A binder for this site on alkyl hydroperoxide reductase C from Helicobacter pylori has to cover aromatic and small aliphatic side chains, spread over a loop and a helix, while accommodating the lysines and other polar groups among them. The problem is to shield the nonpolar surface from water without leaving polar groups buried and unpaired.

Target sequence: MLVTKLAPDFKAPAVLGNNEVDEHFELSKNLGKNGVILFFWPKDFTFVCPTEIIAFDKRVKDFHEKGFNVIGVSIDSEQVHFAWKNTPVEKGGIGQVSFPMVADITKSISRDYDVLFEEAIALRGAFLIDKNMKVRHAVINDLPLGRNADEMLRMVDALLHFEEHGEVCPAGWRKGDKGMKATHQGVAEYLKENSIKL

Starting minibinder, 89 residues: GAQGERLYEEFVLNLGKALLYGERGDKRKVRESLQKMFYTYFKMRRNAEDEEDEEYVYYAKYLVEVLFKKFGDLALRIFFEGRERVENE

A model of the two together, with the target as the first chain:
Amino acid sequence: MLVTKLAPDFKAPAVLGNNEVDEHFELSKNLGKNGVILFFWPKDFTFVCPTEIIAFDKRVKDFHEKGFNVIGVSIDSEQVHFAWKNTPVEKGGIGQVSFPMVADITKSISRDYDVLFEEAIALRGAFLIDKNMKVRHAVINDLPLGRNADEMLRMVDALLHFEEHGEVCPAGWRKGDKGMKATHQGVAEYLKENSIKL
Amino acid sequence: GAQGERLYEEFVLNLGKALLYGERGDKRKVRESLQKMFYTYFKMRRNAEDEEDEEYVYYAKYLVEVLFKKFGDLALRIFFEGRERVENE
């Protein structure tokens, strides 16, 4: 389990948002101001719905505005990644996504993140990594279960709120909600105002 | 099966090479990648043994269309060369 630990760093080929190939893409050198969202998918060109990849891509700007880069990983080569983003959706591609696609050819990245399934493909993992390379949140879904990109945005907001205000983010917290002080009085006041809607 | 899955992986790799080298203007590597890819495609069709293999052939057919659109007559000539090569084995 990686939450609270340093995210494994890596160097690997990647297809960048501008379609250039970076042969030596390094995670620790590609963080945003506040961190990075690193997410995995099983395999390119499987003709199983690429909806998660498109959903994350639609939210890249939102993550960037919060200081987080988005980086994707699968066990496919950079050539296969290039083809996938340059193939229309109706032909089994994903279209032009703006985030880097990392080629985990050796499977070492998927193994280090503990998402490598049967030494073959990655499970549907997504990791919130902060500016100090610390893993603050992780979701790992089985192959048939797509992830919710908006939940990752909610978790980014919660982390930034905690880091700015020193308050914990209670169950279901969303940006704009009050935080809760981790004291007896703080918990009591929060529950008095909010317990009904939990 | 395992053989069919490995052929599909080889097919997709050479598809990726053809598209990437095409963007880089490397005509020789495009030709080489197309040759390998279409040869692999016809091997997939010839060697299909079960329903899983036939699904790989089905998926590969849509991807072949991408190459016909991208490379036109070059892709068509190499496609038929690949068919003939497999038929003569």

All structures and changes in binding described here were computed, and none was measured. Target residues are marked as such; all others belong to the binder.

In the starting design, helix 1 laid V12, L13, L15, L19 and L20 across target V21, F45, V80, F82 and A83, while E5 and E9 formed salt bridges with target K43. Helix 3 met target F45, F47 and K91. Each variant was made from the running best, initially this design, and compared with it. Swaps were carried forward only where stated.

## Variant 1: E23M, Y59W, L63V

The predicted effect of combining E23M, Y59W and L63V was negative. M23 still lay against target F82, and W59 reached beyond target F47 to target K91 and G92, but the shorter V63 lost target F45 and F47. The Y8 hydrogen bond to the target F45 backbone and the E65 salt bridge to target K91 also disappeared. These losses may have outweighed the gains, although no single swap could be blamed.

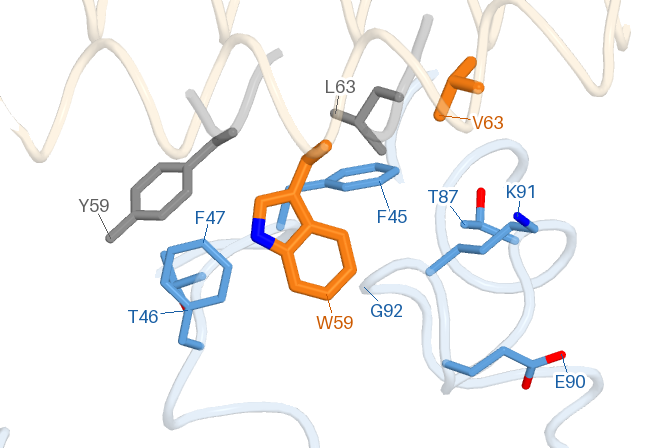
Y59W and L63V near target F45, F47 and K91, with old side chains gray, new ones orange and target residues blue. The close-ups each come from a single predicted structure, whose polar contacts are dashed; a bond that most other predictions lack is treated as absent in the text.

## Variant 2: Y8G, L13I, L15N

Y8G, L13I and L15N, all in helix 1, gave a far poorer predicted binder that could not be placed reliably on the target. Previously, Y8 had hydrogen-bonded to the target F45 backbone, L13 had touched target V80, and L15 had covered target F45 and A83. Removing a ring, introducing helix-weakening glycine and putting an amide on a nonpolar face could each have contributed.

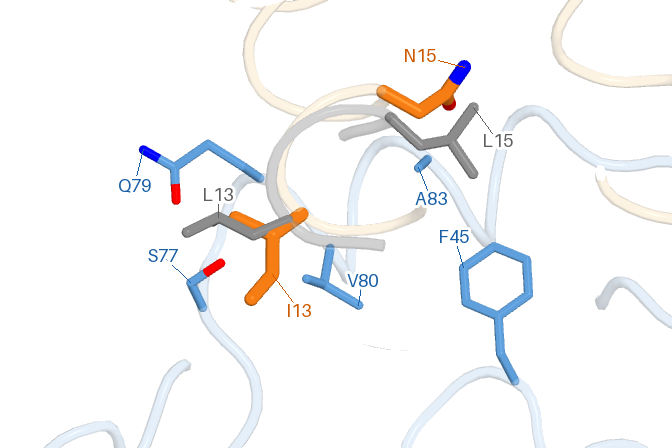
L13I and L15N with target F45, V80 and A83.

## Variant 3: K17N

K17N alone was predicted to impair binding severely. This helix 1 lysine had rested against target Q79, and with asparagine the binding mode became uncertain. Asparagine is shorter and less suited to a helix, which may have mattered, although the modest original contact hardly explained so large an effect.

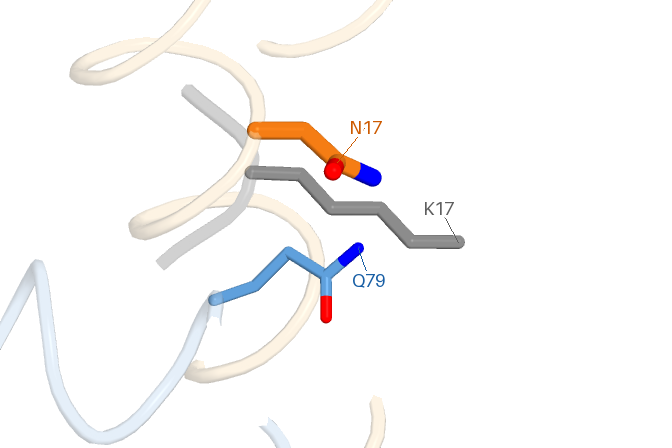
K17N with target Q79.

## Variant 4: E55M, Y59M, Y62K

The helix 3 swaps E55M, Y59M and Y62K were together predicted to improve binding, and all were carried forward. M55 reached target F47, where glutamate had made no lasting contact. M59 kept target F47 and added target T46, while K62, like the tyrosine before it, only grazed target K91. Flexible methionine may have fitted well around the phenyl ring, but this variant did not separate the contributions.

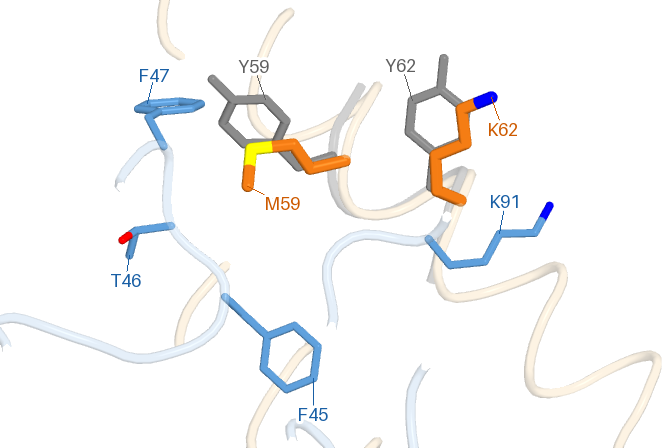
Y59M and Y62K with target F45, T46, F47 and K91.

## Variant 5: L20N

L20N was predicted to be highly damaging. In the running best, this helix 1 leucine sat among target V21, Q79 and F82; with asparagine, no dependable arrangement of the complex emerged. A short polar amide was probably a poor substitute for hydrocarbon against valine and phenylalanine.

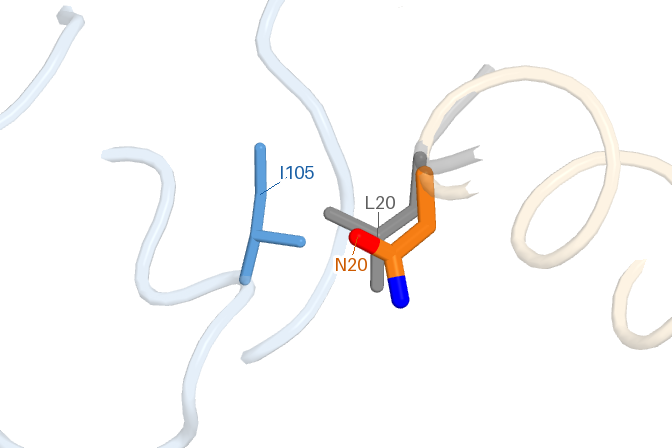
L20N with target I105, the old binder superimposed on the new pose.

## Variant 6: L20F

The swap L20F had a strongly negative predicted effect. The leucine's fit against target V21, Q79 and F82 gave way to an uncertain placement of the binder. Since phenylalanine is also nonpolar, the result suggested that size and shape mattered here as well as hydrophobicity.

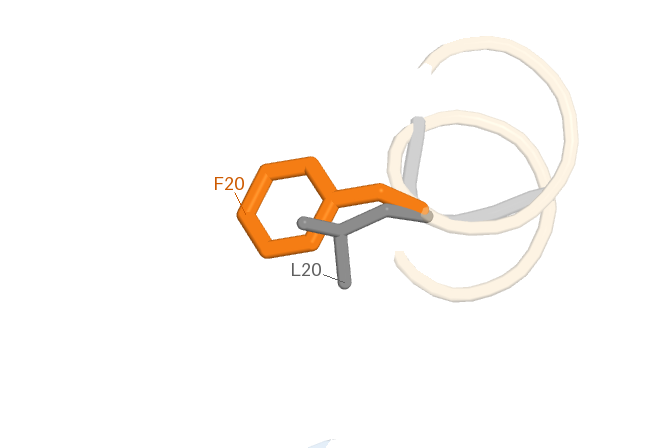
L20F, with the old binder overlaid on the new pose and no target residue near enough to draw.

## Variant 7: Y8W

With Y8W, in helix 1, the design was a poorer predicted binder. Tyrosine had both leaned on target F45 and hydrogen-bonded to its backbone, whereas tryptophan kept only the packing. Other contacts shifted, with L15 leaving target F45 and L20 leaving target V21. The indole probably could not put a donor where the tyrosine hydroxyl had been.

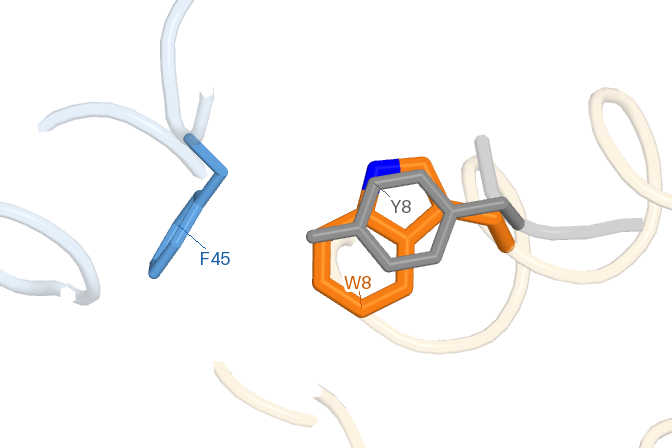
Y8W with target F45.

## Variant 8: N14L, L20Y, M55E

N14L, L20Y and M55E together were predicted to impair binding greatly. Position 14 stayed off the target, and E55 still met target F47. Y20, however, kept only target Q79, losing target V21 and F82, while L15, K17 and L19 lost contacts along the target helix. This pointed to tyrosine unseating helix 1, although that swap was not isolated.

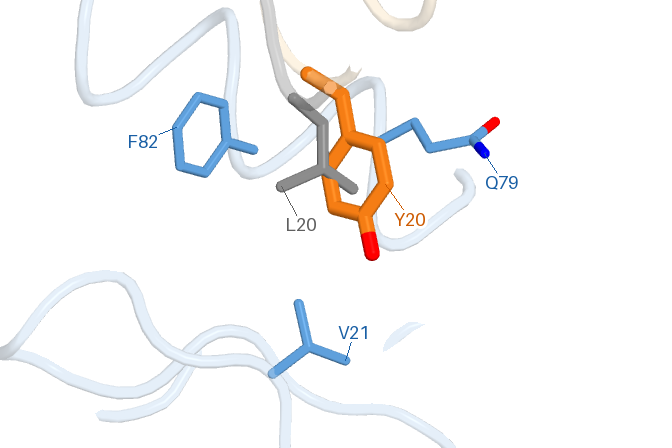
L20Y with target V21, Q79 and F82.

## Variant 9: M55E

On its own, M55E was predicted to be tolerated, with little change, and the running best kept methionine. Contact between this helix 3 position and target F47 became marginal, while R24 gained a salt bridge to target E23. The benefit in variant 4 therefore probably owed more to Y59M, Y62K or both.

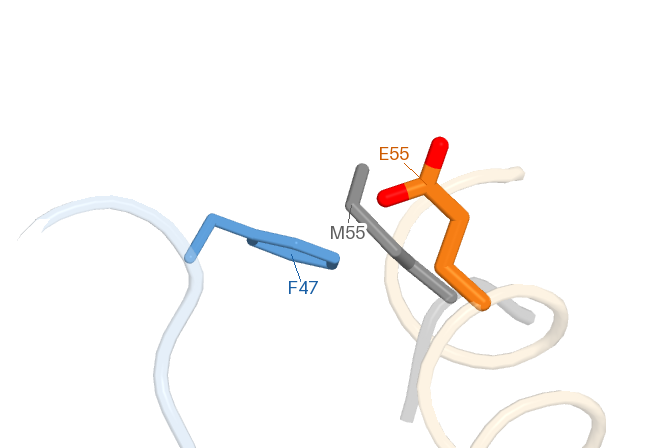
M55E with target F47.

## Variant 10: K17L

K17L produced a much poorer predicted binder. Lysine had lain along target Q79, but the leucine variant had no trustworthy docking position. Leucine favors helices, so helix propensity could not account for both swaps at this position. Lysine's length or charge was the likelier requirement, though the contacts did not show why.

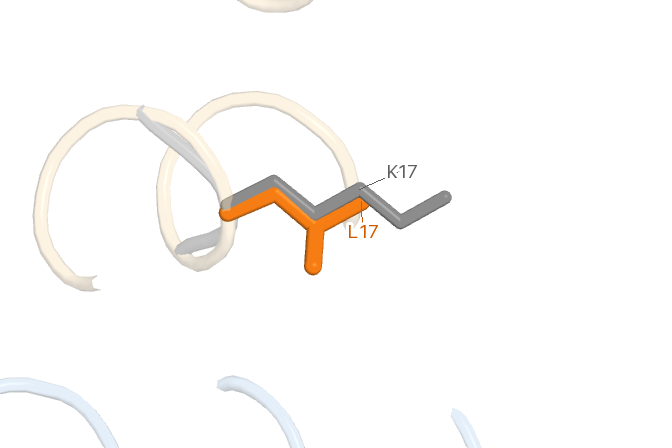
K17L, with the old binder superimposed on the new pose and no target residue within drawing range.

## Variant 11: V12L, G16A, L63V

The combination of V12L, G16A and L63V was predicted to be very damaging, and it left the interface undefined. V12 had nestled against target F45 and V80, G16 had skimmed target Q79, V80 and A83, and L63 had met target F45. Added bulk where helix 1 ran close to the target may have forced the surfaces apart, and shortening L63 may have cost packing.

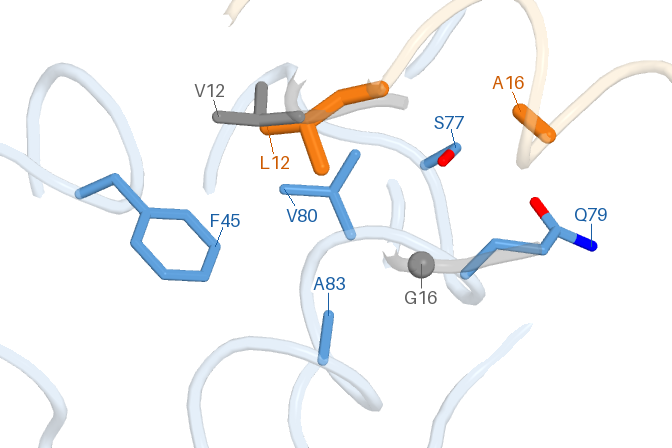
V12L and G16A with target F45, Q79, V80 and A83.

## Variant 12: R24Y

For R24Y, the predicted effect was sharply negative. This helix 1 arginine had only brushed target V21, yet with tyrosine the binder could not be positioned with confidence. That slight contact did not explain the result. R24 had paired with target E23 in some other variants, so a role for its charge was possible.

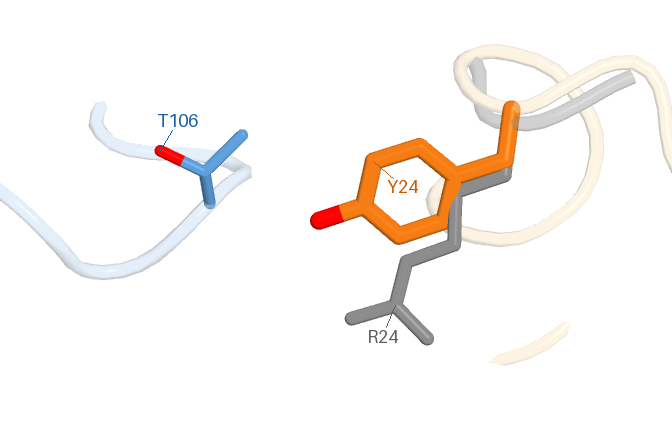
R24Y with target T106, the old binder overlaid on the new pose.

## Variant 13: E23Y

E23Y was predicted to be advantageous and entered the running best. The helix 1 glutamate had contacted only target F82. Tyrosine preserved that contact, extended to target N19 and formed a hydrogen bond with target E20. It plausibly suited this boundary by offering a ring to the phenylalanine and a hydroxyl, in place of a negative charge, to the acidic neighbor.

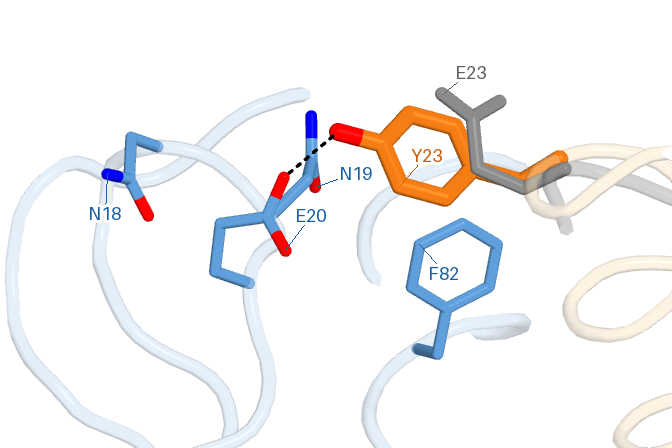
E23Y with target N18, N19, E20 and F82.

## Variant 14: M55E

Repeated with Y23 present, M55E was predicted to be essentially neutral and was not retained. Methionine now made only glancing contact with target F47, and glutamate settled more firmly against it. The contact had moved in the opposite direction in variant 9 with the same outcome, suggesting that it contributed little.

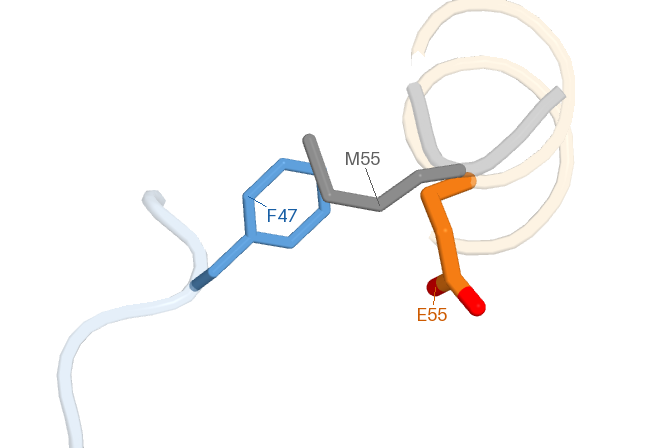
The M55E swap beside target F47.

## Variant 15: L13K, L20F, M59V

L13K, L20F and M59V made a poorer predicted binder. Position 13 remained peripheral, and F20 kept the leucine's partners, target V21, Q79 and F82. Although Y21 gained a hydrogen bond to target Q79, L15, K17 and L19 lost contacts with the target helix, and V59 no longer reached target T46 or F47. The ring found a place here, unlike in variant 6, but perhaps at its neighbors' expense.

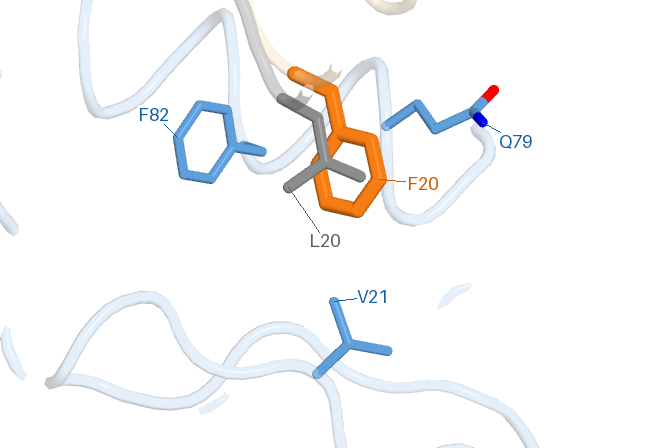
L20F with target V21, Q79 and F82.

## Variant 16: E89Q

E89Q left predicted binding about the same and was not carried forward. Neither side chain at this C-terminal loop position engaged the target, which probably explained why removing the charge mattered little. The salt bridge from R24 to target E23 reappeared without evident benefit.

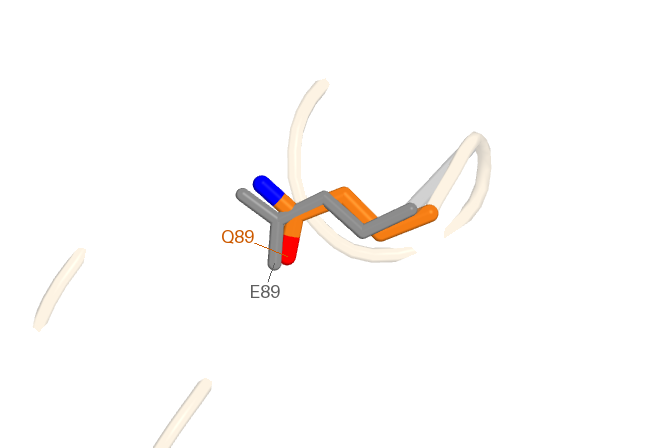
E89Q, with no target residue close enough to show.

## Variant 17: L20I, Y23F, L63W

Together, L20I, Y23F and L63W were predicted to impair binding severely, and the geometry of the complex became unreliable. Isoleucine changed the branching against target V21, Q79 and F82, phenylalanine lacked a hydroxyl to offer target E20, and tryptophan added bulk beside target F45. Any of these could have been responsible.

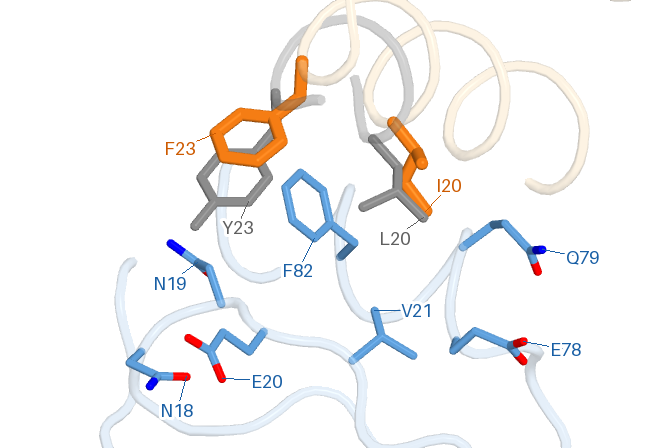
L20I and Y23F with target N19, E20, V21, Q79 and F82.

## Variant 18: L19H

L19H, in helix 1, was predicted to be tolerated without gain, so leucine stayed. Histidine covered target F82 and A83 as leucine had, perhaps because its flat ring can lie against nonpolar surface. Y8 lost its packing with target F45, L15 with target A83 and Y23 with target N19, at no clear predicted cost.

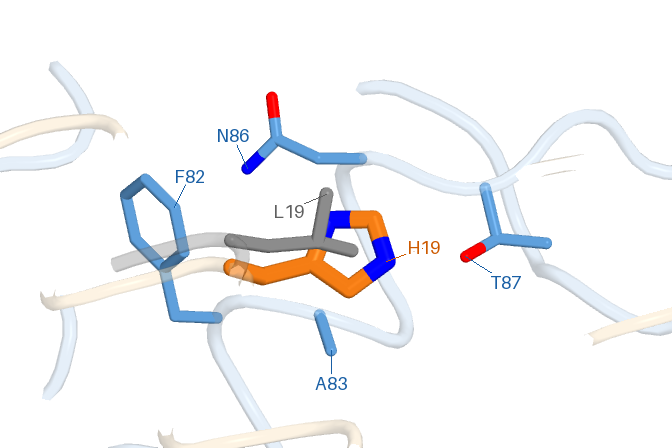
L19H with target F82, A83, N86 and T87.

## Variant 19: L15Y

L15Y gave a better predicted binder, which became the running best. Tyrosine retained the helix 1 leucine's contacts with target F45 and A83 and added a hydrogen bond to target T87. As at position 23, the ring apparently maintained nonpolar cover while carrying a hydroxyl out to a polar partner.

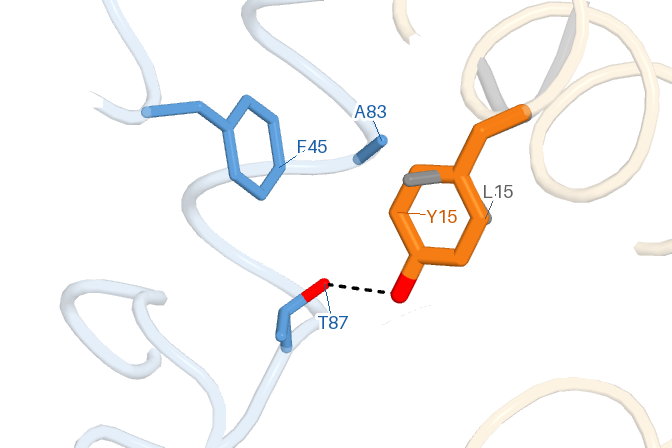
L15Y with target F45, A83 and T87.

## The best design and what the target favors

The overall best came from variant 19 and carried L15Y, E23Y, E55M, Y59M and Y62K. It was a far better predicted binder than the start, with a confidently modelled interface.

Final sequence: GAQGERLYEEFVLNYGKALLYGYRGDKRKVRESLQKMFYTYFKMRRNAEDEEDEMYVYMAKKLVEVLFKKFGDLALRIFFEGRERVENE

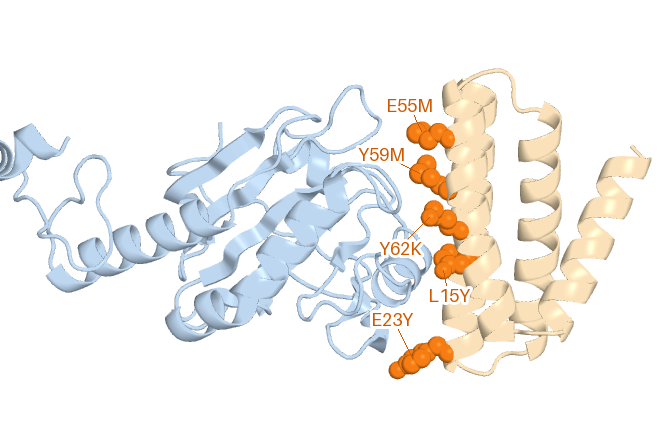
The whole final complex, with the target pale blue, the binder pale orange and side chains that differ from the start as orange spheres.

The predictions favored an interface carried mainly by helix 1, with a closely fitted nonpolar center: V12 against target F45 and V80, L19 against target F82 and A83, and L20 against target V21, Q79 and F82. Leucine was preferred at position 20, whereas position 19 also accepted histidine. Tyrosine was favored where packing and a hydrogen bond could be combined, with Y8 bonding to the target F45 backbone, Y15 to target T87 and Y23 to target E20. Long, basic side chains were preferred at positions 17 and 24.

Salt bridges from E5 and E9 to target K43, and from E65 to target K91, flanked this center, although those residues were never varied. On helix 3, L63 covered target F45, and K62 and V66 lay against target K91. M55 and M59 made no steady contact in the final model, and position 55 took glutamate about equally well.

The predictions argued against asparagine or aromatic rings at position 20, tryptophan at position 8, and the uncharged replacements tried for K17 and R24. With less certainty, because the swaps came in groups, they also favored keeping positions 12 and 16 small and neither shortening nor enlarging L63.